# Side-chain lessons from a minibinder against a leucine-rich repeat protein

The target was a disease resistance R13L4/SHOC-2-like LRR domain-containing protein from Bacteroidota.

Target sequence: MKILLLFLTLSFVLIAQEDHVYKDLSSALKNPQQVYHLKLRRKSLTQFPQELSYFPNLKVLDLSKNKITTIPDSLAFLSNLIKLNLSKNQIEFIPETVNQLTDLEELDLWDNFIEVLPRSLENLKNLNIIDIRGVALSYKKHTKYASMLKGVNVLMSPPCNCQER

Starting binder sequence: MNIERLRDVAREFRDRHGAPARRTREGRRAYGERLLAELERRGFDLSALLDVFSLDDILDVLRGLADGRPEPDFDNEDEERRFFAAIR

Modelled complex:
Amino acid sequence: MKILLLFLTLSFVLIAQEDHVYKDLSSALKNPQQVYHLKLRRKSLTQFPQELSYFPNLKVLDLSKNKITTIPDSLAFLSNLIKLNLSKNQIEFIPETVNQLTDLEELDLWDNFIEVLPRSLENLKNLNIIDIRGVALSYKKHTKYASMLKGVNVLMSPPCNCQER
Amino acid sequence: MNIERLRDVAREFRDRHGAPARRTREGRRAYGERLLAELERRGFDLSALLDVFSLDDILDVLRGLADGRPEPDFDNEDEERRFFAAIR
């Protein structure tokens, strides 16, 4: 029996477990320490589920296509988050405490009501991309935010000749 | 195949008309209704989609396609099948 083949097989199994996507809270709560990817899309959620506090190892959270209006300050407890998808919700504000998600690489807020980027997003040193397309910004805001976050791809709708030019 | 044509038309419309000037739900709906009317004018039969999907879901797909987002993320294969059948 080849020991190398055994190690390759074990490595594949471990990688597959981290890639497993949990799609409901009841299955995720059976093994909360093993939940790295949670997808609660189209659940008619109006707020972040309080059960998220049971998943300390969560790296990828998808709450897209819900009715969420508020990003809670308690989100900062999910300190291992790498990807956060909040697209297609009803969010107006990014709280300053989002800056505590220091591992965050992707923040997807597409098709929300975001008009303001807090400067504290500068503190997210691993952030690669943020998508806030959905509401057109004035040329002034568009120019400001295009350069505010160095090294970050800030996706915005084309600017408009709106009241805050 | 028809999804790429749908994407091209949605993108051309966005490039011509811009994004909605207002952030309200009403402004997004009005923008989406103009886009839907343009797609119907170009020969897409979107009425089959409205029999199966809400207007909001269809508008979300169209806005995502115009923004160059990946193909629609369907929650089940039946929804996916019905969508692609309706845009044939």
């Amino acid at each position: 029996m080849k020991i190398l083949l055994l190690f390759l097989t074990l490595s594949f199994v471990l990688i597959a477990q981290e890639d497993h996507v949990y799609k409901d809270l009841s299955s995720a709560l059976k093994n909360p320490q093993q939940v790295y990817h949670l997808k609660l899309r189209r659940k008619s959620l109006t707020q972040f589920p309080q059960e998220l506090s049971y998943f300390p190892n969560l790296k990828v959270l998808d709450l897209s296509k819900n009715k969420i209006t508020t990003i809670p300050d308690s989100l900062a407890f999910l300190s291992n988050l790498i990807k956060l998808n909040l697209s297609k919700n009803q969010i107006e504000f990014i709280p300053e405490t989002v800056n505590q998600l220091t591992d965050l690489e992707e923040l997807d807020l597409w098709d929300n009501f975001i008009e303001v980027l807090p400067r504290s997003l500068e503190n997210l040193k691993n952030l690669n991309i943020i998508d806030i397309r959905g509401v057109a910004l004035s040329y002034k805001k568009h120019t400001k935010y295009a350069s505010m976050l160095k090294g970050v791809n800030v996706l915005m709708s084309p600017p408009c000749n709106c009241q805050e030019r | 195949m028809n999804i790429e044509r749908l994407r091209d038309v949605a993108r051309e419309f966005r490039d011509r008309h811009g994004a909605p000037a207002r952030r309200t739900r009403e402004g997004r709906r009005a923008y989406g209704e103009r886009l839907l009317a343009e797609l119907e004018r170009r020969g897409f039969d979107l009425s089959a989609l409205l029999d199966v999907f809400s207007l909001d879901d269809i508008l979300d797909v169209l806005r995502g396609l115009a923004d160059g987002r990946p193909e629609p993320d369907f929650d089940n294969e039946d929804e996916e099948r019905r969508f692609f059948a309706a845009i044939r």

Every structure and outcome here was computed, and none was measured in an experiment.

## Mutant 1: D75E

The binder's loop residue Asp75 formed salt bridges with the target's Arg41 and Arg42. Lengthening it to glutamate left predicted binding about the same, and the starting design remained the current lead.

Glu75 kept the bridge to Arg42, while the binder's Asp73 took over the one to Arg41 and let go of target Lys39. Neighboring acids could apparently trade partners on this basic patch.

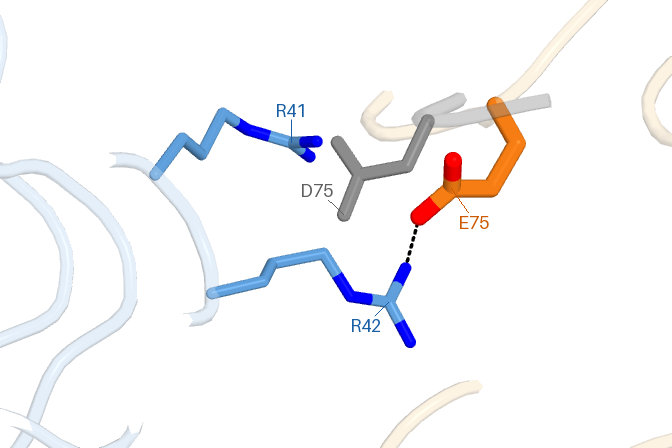
D75E near target Arg41 and Arg42, with the old side chain gray, the new one orange and target residues blue. The close-ups each come from a single predicted structure, whose polar contacts are dashed; the description keeps to bonds found in a majority of the models.

## Mutant 2: D67E

Asp67, in binder helix 4, hydrogen-bonded to the target's Trp110 and made a backbone hydrogen bond with Arg133, which it also leaned against. Computed binding hardly moved, so the mutation was set aside.

Glu67 preserved both hydrogen bonds, though not the packing, which may explain why either acid served.

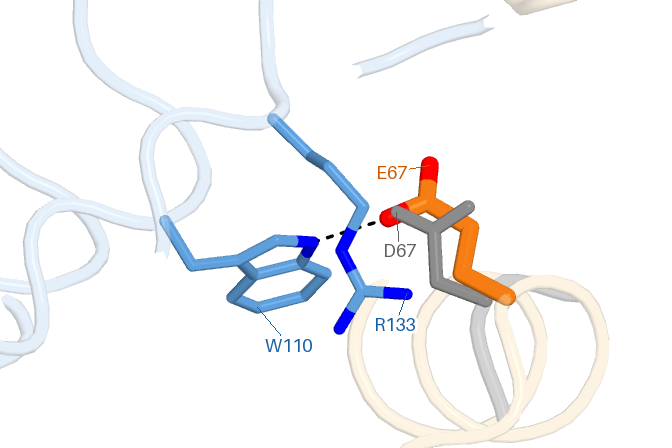
D67E beside target Trp110 and Arg133.

## Mutant 3: D60N/G64R

In binder helix 4, Asp60 rested against the target's Lys88, close to the like charge of Asp111, and Gly64 grazed Trp110. The pair of mutations was predicted to weaken binding and was dropped.

Asn60 made no lasting contact. Arg64 bridged to Asp111 and pressed against Trp110 and the similarly charged Lys88. The binder shifted, and its Asp57 lost salt bridges to target Arg42 and Lys65. Crowding by the arginine was a plausible cause, but neither mutation was tested alone.

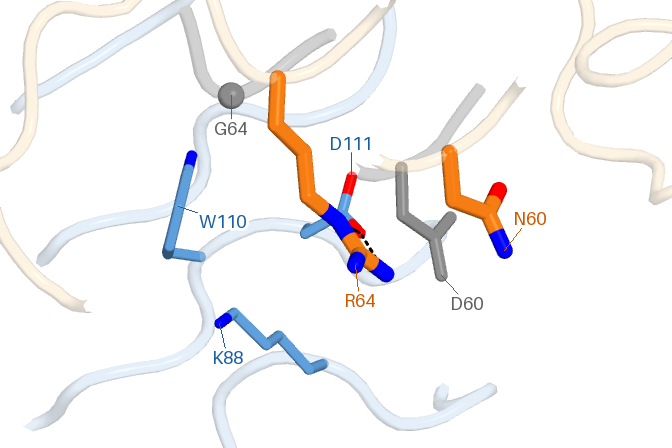
D60N/G64R with target Lys88, Trp110 and Asp111, the old binder laid onto the new pose.

## Mutant 4: R69M

From a binder loop, Arg69 formed salt bridges with the target's Asp108 and Asp131 and lay against Trp110, near the positive Arg133. With methionine there, computed binding fell sharply, and the current lead stood.

The binder could no longer be placed reliably. Methionine is long but uncharged, so the likely loss was arginine's pairing with the aspartates.

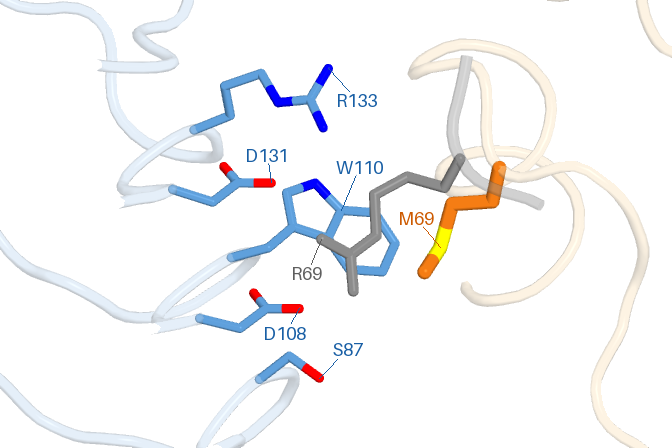
R69M among target Ser87, Asp108, Trp110, Asp131 and Arg133.

## Mutant 5: D75E/A86R

This mutant again replaced the binder's Asp75, partner of target Arg41 and Arg42, along with Ala86 in helix 5, which had no regular contact. It was predicted to improve binding and became the current lead.

Glu75 only brushed target Lys23, and Arg86 formed no steady contact. Elsewhere, binder Arg14 settled against target Pro158, and binder Arg28 hydrogen-bonded to the backbone of target Asn89. Since D75E alone had been neutral, the gain pointed to A86R or the combination, though neither residue's contacts explained it.

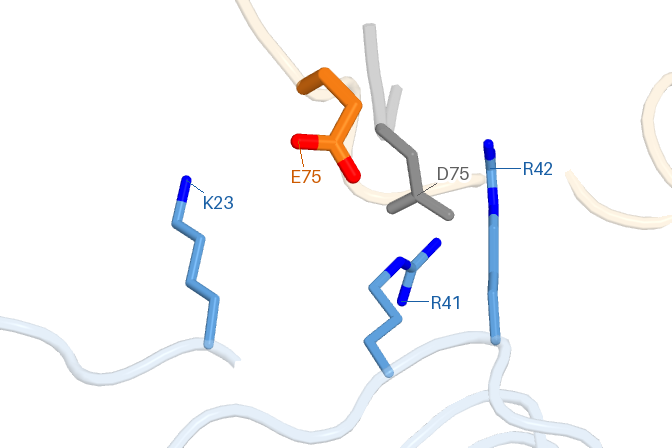
D75E with target Lys23, Arg41 and Arg42.

## Mutant 6: D57E/R69L

Asp57, in binder helix 4, paired with the target's Lys65, while binder Arg69 held Asp108 and Asp131. Together the mutations were predicted to destabilize the complex severely, and both were discarded.

No dependable arrangement emerged. Leucine cannot form salt bridges, which probably sufficed to explain the result, but the effect of D57E could not be separated.

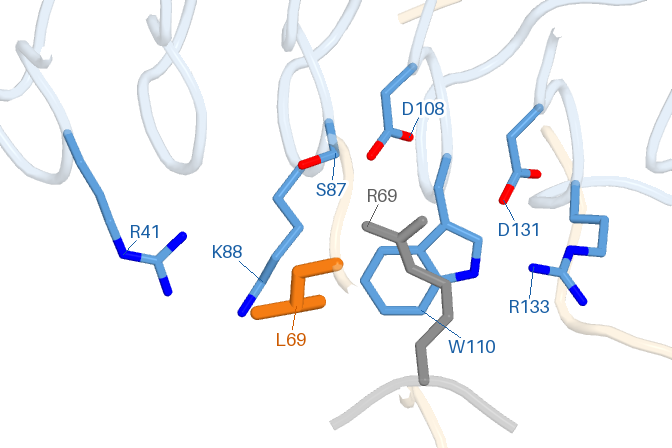
R69L on the earlier design's pose, with target Arg41, Ser87, Lys88, Asp108, Trp110, Asp131 and Arg133.

## Mutant 7: R69A

Here the binder's Arg69, with its contacts to target Asp108, Asp131 and Trp110, was cut back to alanine. A large drop in computed binding followed, leaving the current lead unchanged.

The binder's position was again uncertain. A small neutral residue did no better than a long one, suggesting that the site needed charge.

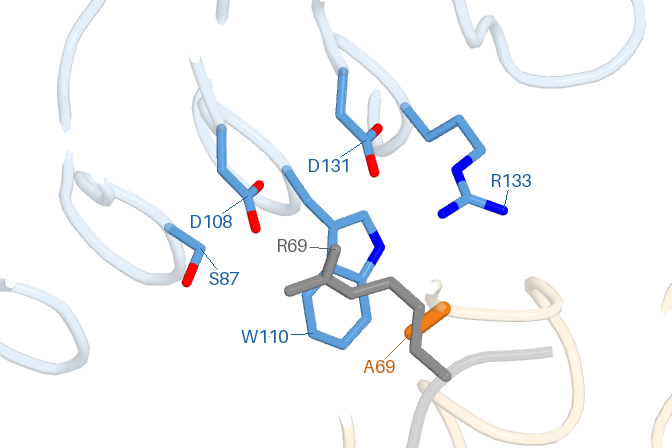
R69A with target Ser87, Asp108, Trp110, Asp131 and Arg133.

## Mutant 8: P20D

The binder's loop residue Pro20 shared a backbone-to-backbone hydrogen bond with the target's Ala136. Aspartate was predicted to strengthen binding, and this mutant became the current lead.

Asp20 itself only skimmed target Cys162. However, binder Ala19 moved from target Val135 and Ala136 to Cys160, and binder Arg22 gained a salt bridge with target Asp111 and packing against Gly134. Removing the rigid proline may have let the loop settle differently.

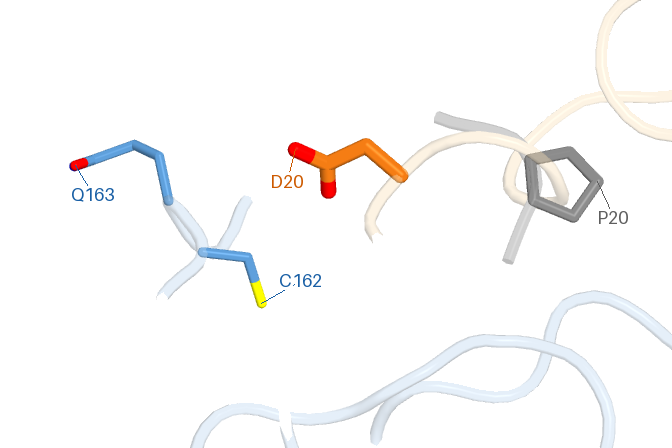
P20D near target Cys162 and Gln163, the old binder laid onto the new pose.

## Mutant 9: V61A

Val61, in binder helix 4, made only glancing contact with the target's Lys88. Shortening it had little effect on predicted binding and was not carried forward.

Ala61 had no consistent target partner, so the valine had probably contributed little.

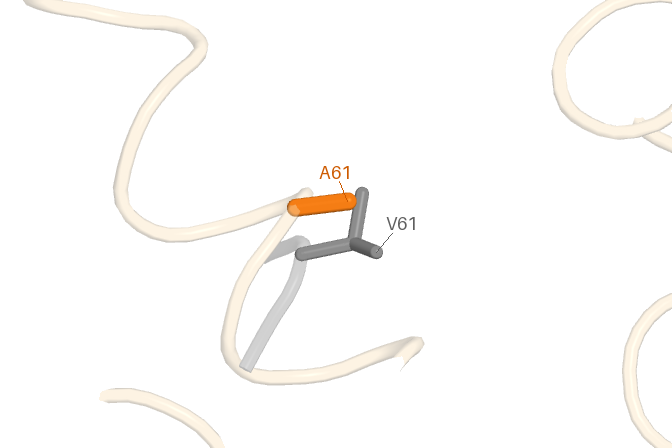
V61A, with no target residue close enough to draw.

## Mutant 10: R23K/R69L

The binder's loop residue Arg23 bridged to target Glu115 and lay against Val135 and Arg165. It was mutated together with Arg69, the partner of target Asp108 and Asp131. The mutant was predicted to impair binding greatly and was rejected.

No trustworthy placement was found, as with every Arg69 replacement. That made the leucine the likely cause and left lysine at position 23 unjudged.

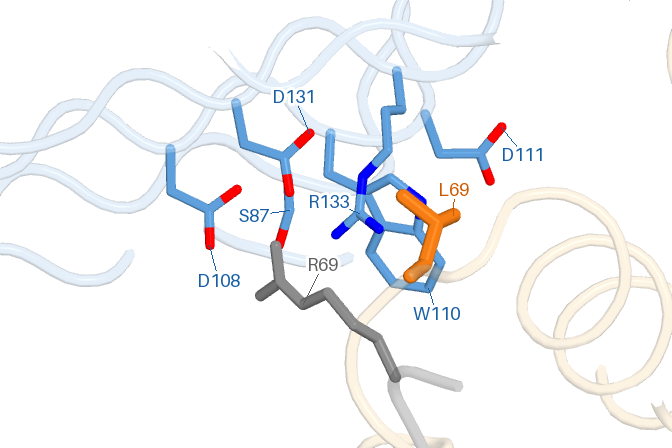
R69L on the earlier design's pose, with target Ser87, Asp108, Trp110, Asp111, Asp131 and Arg133.

## Mutant 11: E71S

Glu71, in a binder loop, lightly touched the target's Arg41. With serine, computed binding stayed roughly level, and the current lead was retained.

Ser71 just reached target Lys88, whose contacts with binder Asp60 and Asp73 thinned. The glutamate's charge seemed dispensable.

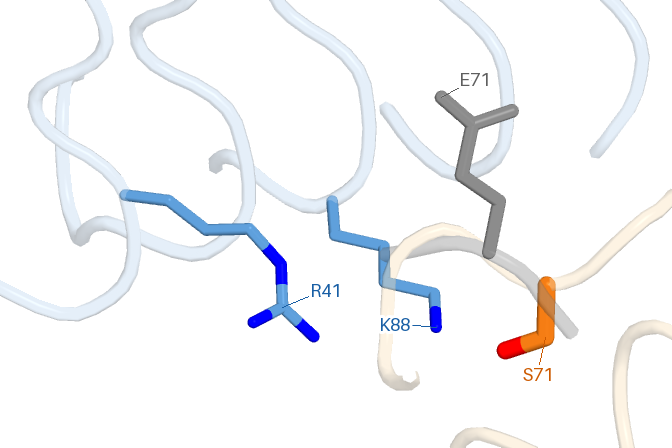
E71S with target Arg41 and Lys88.

## Mutant 12: R63N/F74W

Arg63, in binder helix 4, bridged to target Asp111 near Lys88, and the binder's loop residue Phe74 grazed target Arg41. Computed binding went down, and neither mutation was kept.

Asn63 only brushed target Trp110, Trp74 found no steady partner, and binder Asp73 lost its bridge to target Lys88. Giving up the Asp111 pairing was a reasonable suspect, although the bulkier tryptophan could also have mattered.

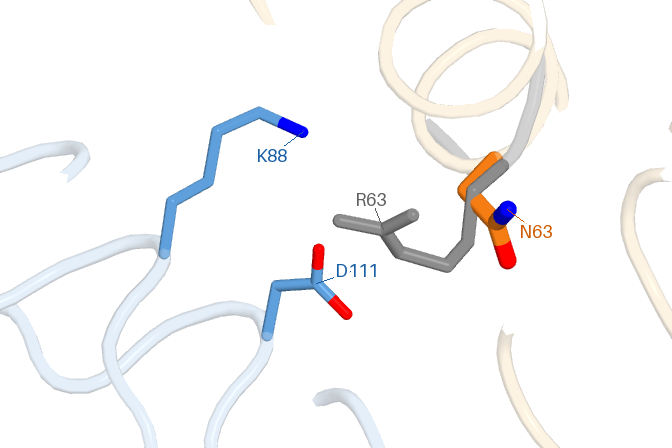
R63N near target Lys88 and Asp111.

## Mutant 13: R25F

Arg25, in binder helix 2, rested on the target's Gln90. Phenylalanine made no real difference to predicted binding and was not adopted.

Phe25 lay against the same glutamine, suggesting that this contact did not depend on charge.

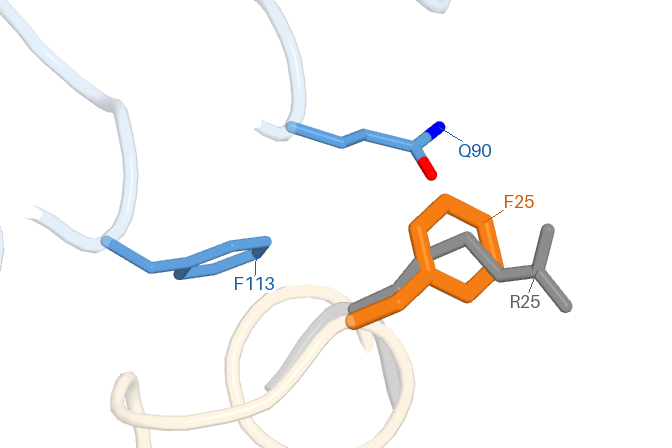
R25F with target Gln90 and Phe113.

## Mutant 14: E71K

This mutation reversed the charge of the binder's Glu71, which sat at the fringe of target Arg41. It was predicted to stabilize the complex and gave a new current lead.

Lys71 had no persistent target contact. Binder Glu75 gained a bridge to target Lys39, while binder Arg28 lost one to Asp111. Both changes had also accompanied the neutral V61A, so the contacts did not explain the gain. Because serine had not helped, the added positive charge may have acted indirectly.

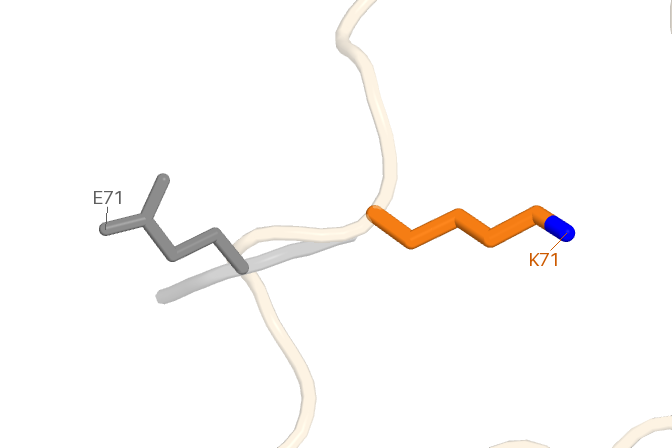
E71K, the old binder laid onto the new pose, with no target residue close enough to draw.

## Mutant 15: G68D

Gly68, in the binder loop just before Arg69, made faint contact with the target's Arg133. Aspartate was predicted to weaken binding greatly and was not kept.

Asp68 found no stable partner, and binder Asp60 lost its bridge to target Lys65. Glycine permits backbone shapes that other residues resist, so the mutation may have strained the loop presenting Arg69.

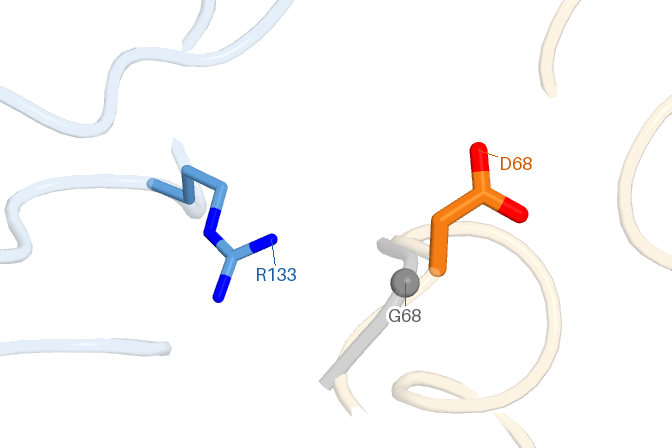
G68D beside target Arg133.

## The final design and what the target favors

The best design was mutant 14, carrying P20D/E71K/D75E/A86R. Its predicted binding was far better than the starting design's, with a confidently modelled interface.

Final sequence: MNIERLRDVAREFRDRHGADARRTREGRRAYGERLLAELERRGFDLSALLDVFSLDDILDVLRGLADGRPKPDFENEDEERRFFARIR

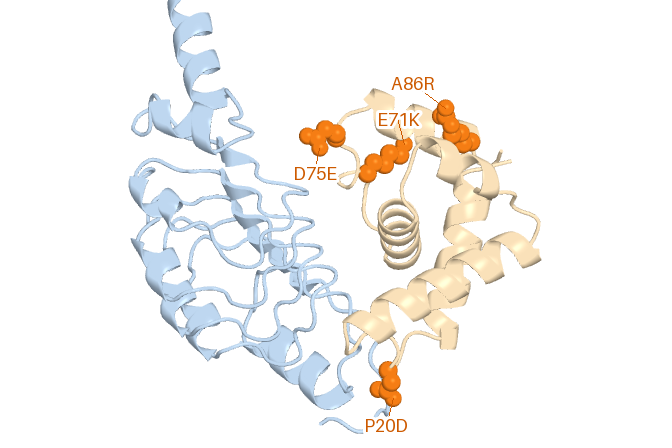
The whole final complex, target pale blue and binder pale orange, with side chains that differ from the start as orange spheres.

Above all, the predictions favored arginine at binder position 69, bridging target Asp108 and Asp131 beside Trp110. They also favored glycine at 68 and accepted either acid at 67 for hydrogen bonding.

Around this center, the modelled interface matched opposite charges. Binder acids at 57, 60, 73, 75 and 79 met the target's basic patch of Lys23, Lys39, Arg41, Arg42, Lys65 and Lys88. Binder Arg22 and Arg63 paired with target Asp111, and binder Arg23 with Glu115, though most of these pairings were never tested singly.

At the edges, the predictions preferred aspartate over proline at binder position 20, lysine at 71, and Arg86 together with Glu75, while positions 25 and 61 tolerated the substitutions tried. They argued most strongly against a neutral residue at 69 or aspartate at 68, and less strongly against the combinations D60N/G64R and R63N/F74W.